Biochemist: Which surface does this minibinder cover on its target, the periplasmic heavy metal sensor from an Ignavibacteria bacterium?

The target is: MKALLSFVVFLFAVNQINAQPWEMRENQRKKLEEFKKIKLIEVLDLSEEESTRFFALYNEHQKKVQNIQRERDKVIDQLERLTKDESSFQPKKFEELEARLNSLEQELFRNRLEFHSSIKNVLPPYKVAKYYVFEREFMREVNKLLMMRRGRPAPEE

The starting binder is: MSESTIFDKLLELLKLAFEGESEEKIERVLSTMTDDEFDQAIEDLIPFLASGDYDEEEIAEFISELA

Computed backbone of the complex, before any changes:
């Protein structure tokens, strides 16, 4: 697990160092965010006022998520160091790190619930419901592209 | 093909998929990409998904499908 989430983020940054990869990665991330925000506006039929208020909450929420995930990555890094050699393993330190991981997961869940509650103050119930549907659809469509790519037959002629 | 062009194709694929376009149309764009190009585009997408409002199990399942 550590290699997929934490290492993908770090390896991706390292892999992109060649020709100003930092700026290209930030530009790519901004393009994805803009694409997602455009789709949110379209699917939820957001007015200008709704967009301004919703995205203020959305951006604050995303920032909190990123901060929590960064803290989780630090804990995973410590676990990696703790597990390099069984003979030097410290069970008490592991218990502390495990408790920290559990606390961070609870914080992520709470932050998500707080965000969902806050958008009820700026969107009517119908659009809040559509936001829930959109988030699942966005991930589903990404998975569909991956599955279509993996299901492509190799050229055999 | 440049990284910018590869990423623009990923955005086109996302648009086609999200708008419910036919699989034939999506496959046509996919066919303009090599396996390495598609893998690179997906790798660029992973950090974006990890920073989003998706739980860890959804992301882990997605990443396991990449293997």
């Amino acid at each position: 697990m550590k290699a997929l989430l934490s290492f993908v983020v770090f390896l991706f940054a390292v892999n992109q160092i060649n020709a100003q990869p930092w700026e290209m990665r930030e530009n790519q991330r901004k393009k994805l965010e803009e694409f997602k925000k455009i789709k949110l506006i379209e699917v939820l039929d957001l007015s200008e006022e709704e967009s301004t208020r919703f995205f203020a909450l959305y951006n604050e929420h995303q920032k909190k998520v990123q901060n929590i995930q960064r803290e989780r990555d630090k804990v995973i890094d410590q676990l990696e160091r703790l597990t390099k050699d069984e003979s030097s393993f410290q069970p008490k330190k592991f218990e502390e790190l495990e408790a920290r991981l559990n606390s961070l997961e609870q914080e992520l869940f709470r932050n998500r619930l707080e965000f969902h509650s806050s958008i009820k103050n700026v969107l009517p119930p119908y659009k809040v419901a559509k936001y829930y549907v959109f988030e699942r659809e966005f991930m589903r469509e990404v998975n569909k592209l991956l599955m279509m790519r993996r299901g492509r037959p190799a050229p055999e002629e | 093909m440049s990284e910018s062009t590869i990423f623009d194709k990923l955005l086109e694929l996302l648009k086609l998929a999200f708008e419910g376009e036919s699989e034939e149309k999506i496959e046509r764009v996919l066919s303009t990409m090599t396996d390495d190009e598609f893998d690179q585009a997906i790798e660029d997408l992973i950090p974006f998904l990890a920073s989003g409002d998706y739980d860890e199990e959804e992301i882990a399942e997605f990443i396991s499908e990449l293997a």

Structural biologist: It covers a mostly helical surface where leucines, phenylalanines and methionines lie among charged side chains. Every structure and binding outcome here is computed, not measured. Each round alters the parent, the best design so far, which is replaced only by a variant predicted to bind more tightly.

Biochemist: What comes of changing the binder's phenylalanine 62 to methionine?

Structural biologist: Phe62, in helix 4, rests against target Met139, Val142 and Leu146. The variant is predicted to bind more tightly and becomes the parent. Met62 keeps the first two contacts, and binder Ile59 now reaches Met139. A flexible hydrophobic chain may fit here better than a ring.

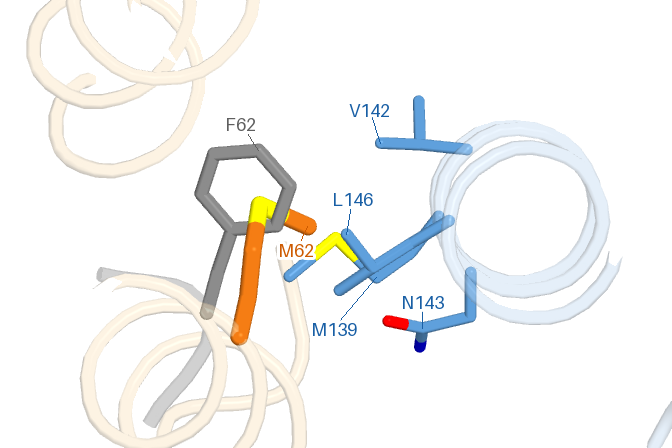
Phenylalanine 62 to methionine, with the old side chain gray, the new one orange, and target Met139, Val142 and Leu146 blue. These views use one predicted model apiece and draw its polar contacts as dashes; the text follows the consensus of the predictions, so the two can differ.

Biochemist: What about leucine 10 to methionine, leucine 45 to phenylalanine and aspartate 53 to glutamate together?

Structural biologist: Leu10 grazes target Leu145, Leu45 meets Leu32 and Val142, and Asp53 touches Arg112 and hydrogen-bonds to His116. This combination is predicted to bind more weakly. The pose shifts, Phe45 loses Val142, and Glu53 gains hydrogen bonds but approaches the target's acidic Glu135. Poorer packing or repulsion could be responsible.

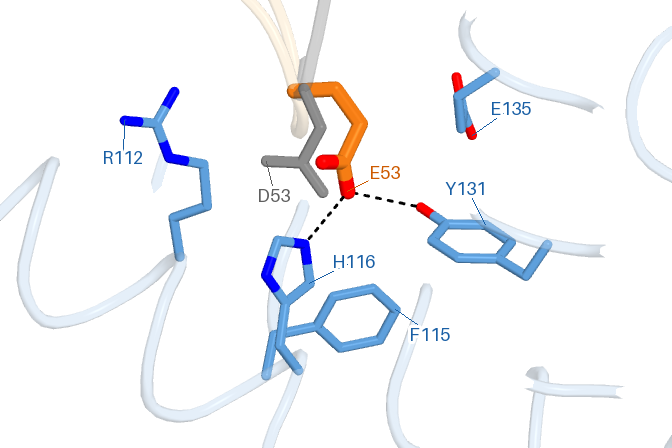
Aspartate 53 to glutamate, with target Arg112, His116, Tyr131 and Glu135.

Biochemist: And tyrosine 54 to proline, in the binder's loop?

Structural biologist: Tyr54 hydrogen-bonds to target Lys36 and Glu135 and leans on Phe138. Predicted binding is about the same. Proline only brushes Arg112 and Met139, so the contacts don't explain why it is tolerated.

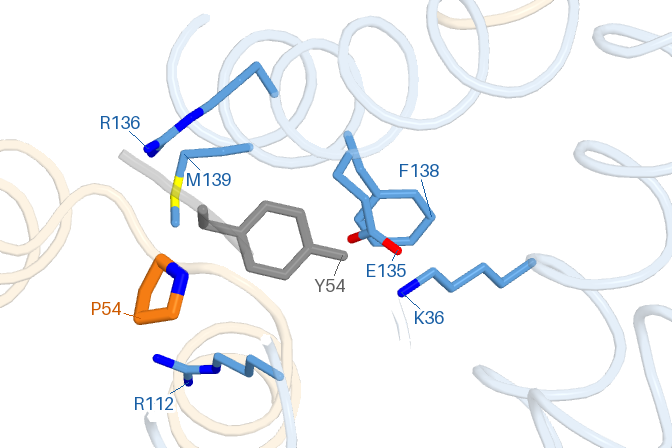
Tyrosine 54 to proline, with target Lys36, Glu135 and Phe138.

Biochemist: How does methionine 62 to arginine fare?

Structural biologist: Met62 sits on target Met139 and Val142. With arginine, the design is predicted to bind far more weakly. No reliable pose emerges, plausibly because a charge is costly to bury in this hydrophobic patch.

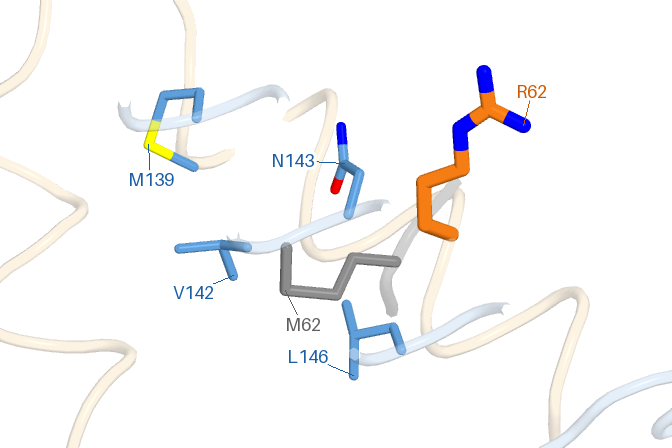
Methionine 62 to arginine, with target Met139 and Val142.

Biochemist: What about isoleucine 42 to leucine, in helix 3?

Structural biologist: Ile42 hardly reaches target Val142. The prediction is essentially unchanged, so the parent stays. Leu42 picks up target Leu146, apparently too small a gain to matter.

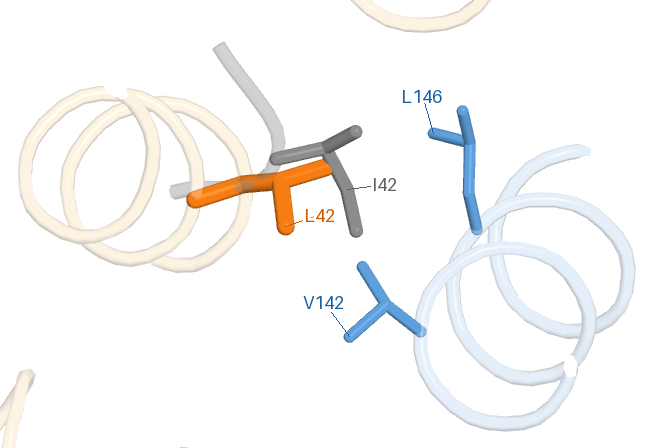
Isoleucine 42 to leucine, with target Val142 and Leu146.

Biochemist: And phenylalanine 48 to leucine, in the same helix?

Structural biologist: Phe48 lies against target Arg29, Leu32 and Glu33. This variant is predicted to bind far more tightly and is the new parent. Leu48 keeps Arg29 and Leu32 and trades Glu33 for Arg25 and Gln28. The smaller side chain probably nestles better along this target helix, where even polar residues offer carbon stems for packing.

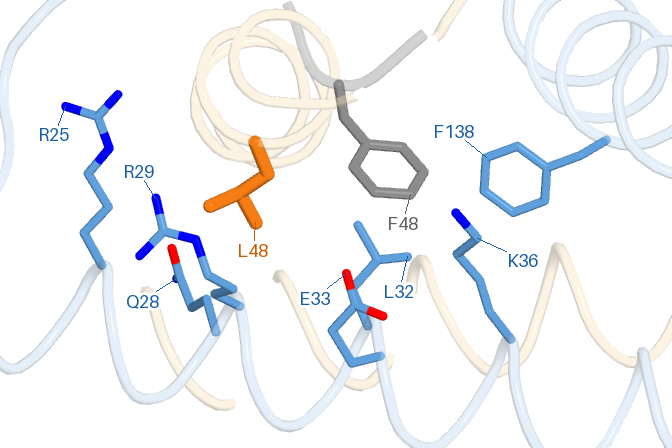
Phenylalanine 48 to leucine, with target Arg25, Gln28, Arg29 and Leu32.

Biochemist: The next round combines leucine 30 to isoleucine, aspartate 53 to glutamate and glutamate 61 to threonine. What happens?

Structural biologist: Leu30 touches target Met148 and makes a backbone hydrogen bond to Arg149, Asp53 contacts His61 and Val65, and Glu61 has no lasting partner. The design is predicted to bind more weakly. Ile30 loses the hydrogen bond, Thr61 stays unengaged, and Glu53 again nears target Glu135. That suggests repulsion, though this round cannot separate the substitutions.

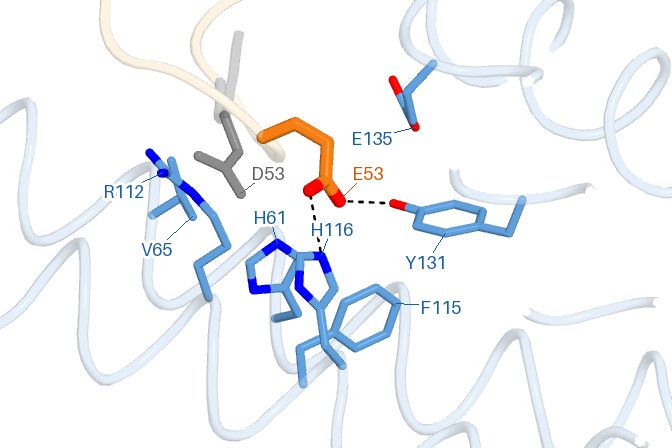
Aspartate 53 to glutamate, with target His61, Val65, His116 and Glu135.

Biochemist: What does alanine 50 to glycine do?

Structural biologist: Ala50, in helix 3, tucks against target Phe10 and Val14. The variant is predicted to bind far more weakly and cannot be placed with confidence. Glycine removes the methyl group and tends to loosen helices, and either effect could matter.

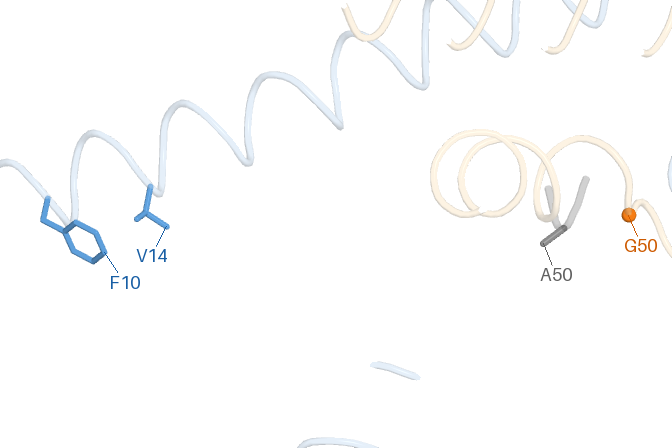
Alanine 50 to glycine, with target Phe10 and Val14.

Biochemist: And next door, leucine 49 to glutamine?

Structural biologist: Leu49 presses on target Phe138 and Met139. Predicted binding is far weaker. There is no dependable pose to inspect, but a polar amide presumably suits those greasy partners poorly.

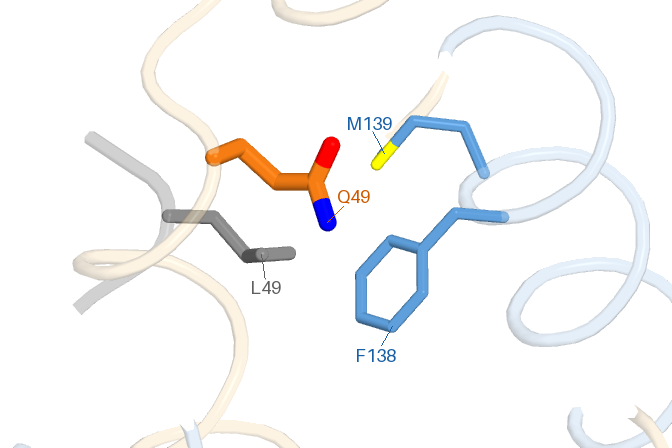
Leucine 49 to glutamine, laid onto the parent's pose, with target Phe138 and Met139.

Biochemist: What about aspartate 53 to arginine?

Structural biologist: In this parent, Asp53 hydrogen-bonds to target His61 and touches Val65. The reversed charge gives a design predicted to bind more weakly. Arg53 forms a salt bridge with target Glu135 but also sits beside Arg112, whose positive charge may outweigh that gain.

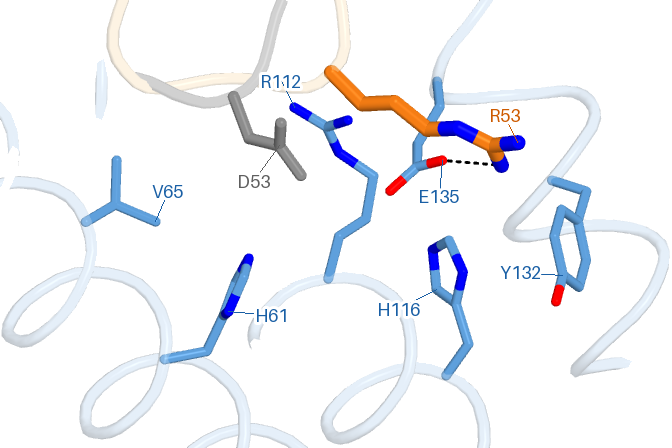
Aspartate 53 to arginine, with target His61, Arg112 and Glu135.

Biochemist: And leucine 14 to tyrosine, in helix 1?

Structural biologist: Leu14 is surrounded by target Phe35, Glu141, Val142 and Leu145. The tyrosine variant is predicted to bind far more weakly, and its placement is uncertain. The site likely lacks room for a ring with a polar tip.

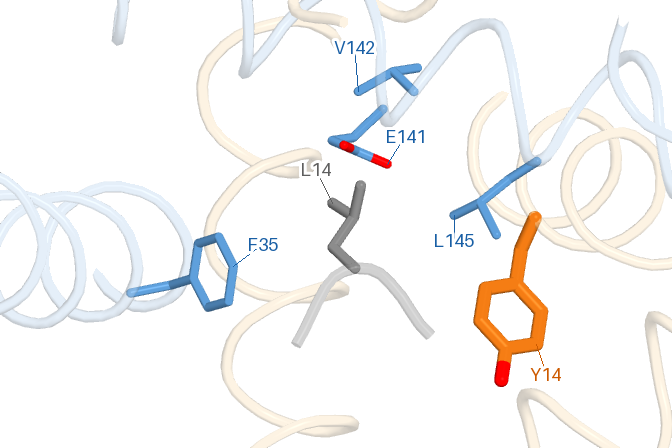
Leucine 14 to tyrosine, laid onto the parent's pose, with target Phe35, Glu141, Val142 and Leu145.

Biochemist: How about leucine 30 to methionine, proline 47 to asparagine and serine 51 to aspartate?

Structural biologist: Leu30 contacts target Met148 and Arg149, Pro47 meets Ile17 and Arg25, and Ser51 only skims its surroundings, including Arg29. This design is predicted to bind more tightly, and all three substitutions carry forward. Met30 lies on Leu145 and Arg149, Asn47 keeps Ile17, and Asp51 forms a salt bridge with Arg29, despite target Asp73 nearby. The packing, the bridge or removing a proline from helix 3 might each help, but none is tested alone.

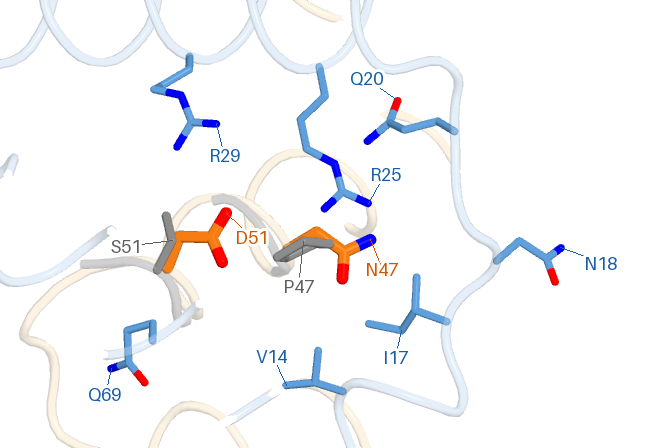
Serine 51 to aspartate and proline 47 to asparagine, with target Ile17, Arg25 and Arg29.

Biochemist: What does alanine 50 to glycine do in this parent?

Structural biologist: Ala50 still rests on target Phe10 and Val14. The variant is predicted to bind more weakly, though the drop is smaller than before. Gly50 makes a backbone hydrogen bond to target Gln69, which seemingly cannot replace the methyl's packing.

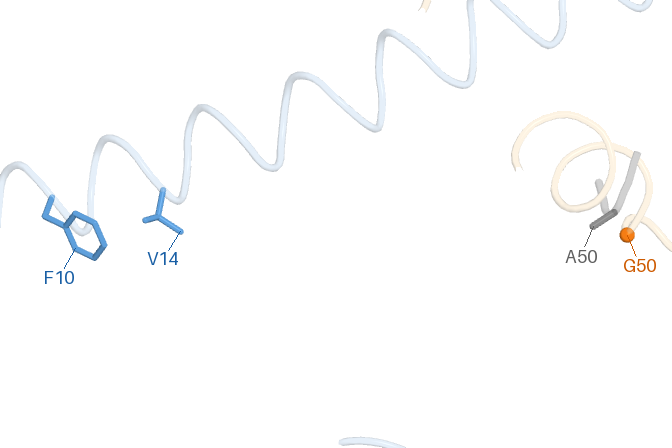
Alanine 50 to glycine, beside target Phe10 and Val14.

Biochemist: And aspartate 53 to glycine?

Structural biologist: Asp53 now touches target His61 and Val65 and forms a salt bridge with Arg112. Binding is predicted to weaken. Glycine scarcely reaches the target, and binder Asp51 loses its bridge to Arg29, so the aspartate may help position this whole stretch.

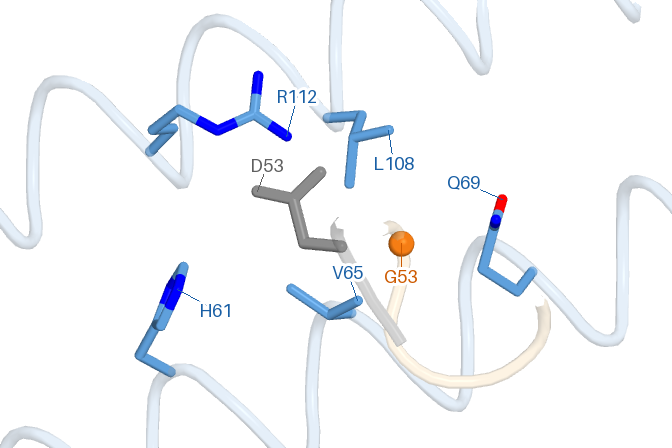
Aspartate 53 to glycine, with target His61, Val65 and Arg112.

Biochemist: What about aspartate 8 to asparagine, methionine 30 to lysine and asparagine 47 to lysine?

Structural biologist: Asp8 forms a salt bridge with target Lys31, Met30 contacts Leu145 and Arg149, and Asn47 touches Ile17. Predicted binding holds about level, and the parent stays. Asn8 hydrogen-bonds to Lys31, Lys30 moves to Met148, and Lys47 finds no stable partner. Gains and losses may cancel.

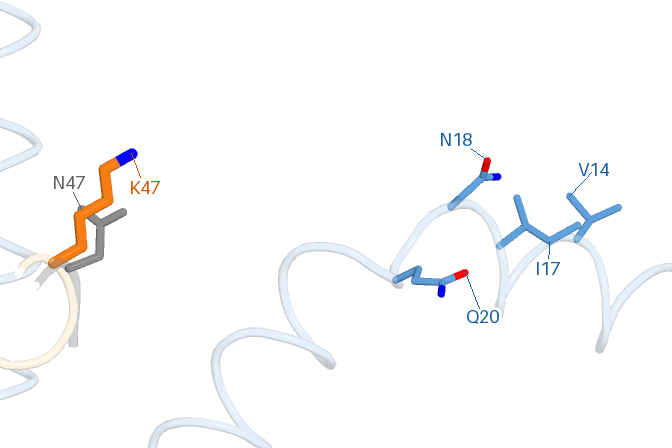
Asparagine 47 to lysine, with target Ile17, Asn18 and Gln20.

Biochemist: And glutamate 65 to alanine, in helix 4?

Structural biologist: Glu65 lies along target Leu146 and Met147 and pairs with Arg152. The variant is predicted to bind about as tightly. Alanine keeps only Leu146, suggesting that the salt bridge to a target loop contributes little.

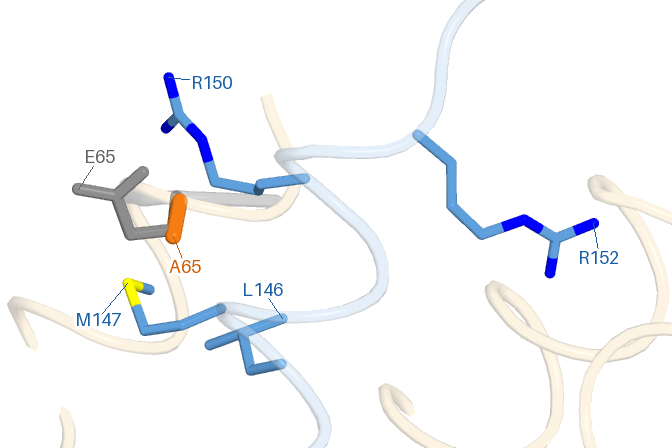
Glutamate 65 to alanine, with target Leu146, Met147 and Arg152.

Biochemist: What does aspartate 53 to glutamate do by itself?

Structural biologist: Asp53 has its contacts with target His61, Val65 and Arg112. With the longer acid, the design is predicted to bind more weakly. Glu53 hydrogen-bonds to target Tyr131 but gives up the Arg112 bridge and approaches Glu135. One extra carbon seems to misplace the charge.

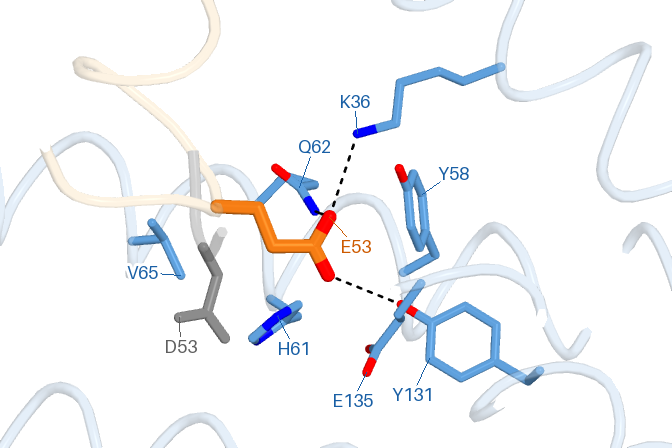
Aspartate 53 to glutamate, with target His61, Val65, Tyr131 and Glu135.

Biochemist: And glutamate 27 to tyrosine, in helix 2?

Structural biologist: Glu27 touches target Met148. Predicted binding is much the same. Tyr27 keeps that contact and hydrogen-bonds to Met148's backbone, perhaps merely replacing a bond to water.

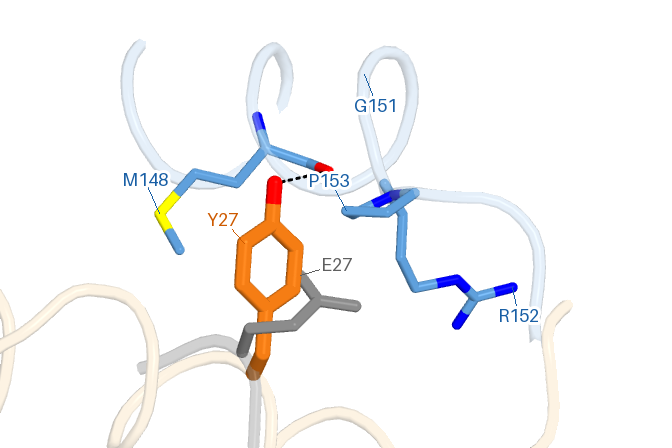
Glutamate 27 to tyrosine, with target Met148 and Arg152.

Biochemist: Which design comes out best overall?

Structural biologist: The one carrying phenylalanine 62 to methionine, phenylalanine 48 to leucine, leucine 30 to methionine, proline 47 to asparagine and serine 51 to aspartate. It is predicted to bind far more tightly than the starting binder, with a confidently modelled interface.

Its sequence is: MSESTIFDKLLELLKLAFEGESEEKIERVMSTMTDDEFDQAIEDLINLLADGDYDEEEIAEMISELA

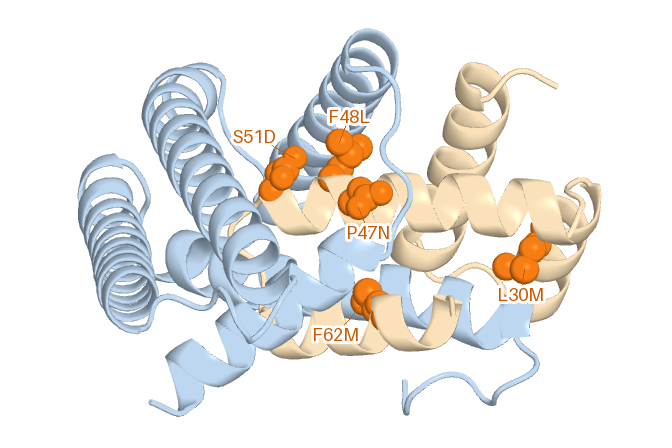
The final complex, with the target pale blue, the binder pale orange and the substituted side chains as orange spheres.

Biochemist: So what does this target want from a binder?

Structural biologist: The predictions favor hydrophobic, nonaromatic side chains at the binder's key positions: Leu14, Leu49 and Met62 against the target helix spanning Phe138 to Leu146, Leu48 against target Arg25 to Leu32, and Ala50 against target Phe10 and Val14. They also favor a short acid at binder position 53, near target Arg112, and binder Met30, Asn47 and Asp51 as a set. Positions 27, 42, 54 and 65 tolerate the substitutions tried, without clear gain. The predictions argue against the aromatic rings tried at 14, 48 and 62, arginine at 62, glutamine at 49 and glycine at 50, and against lengthening, removing or reversing the charged side chain at 53.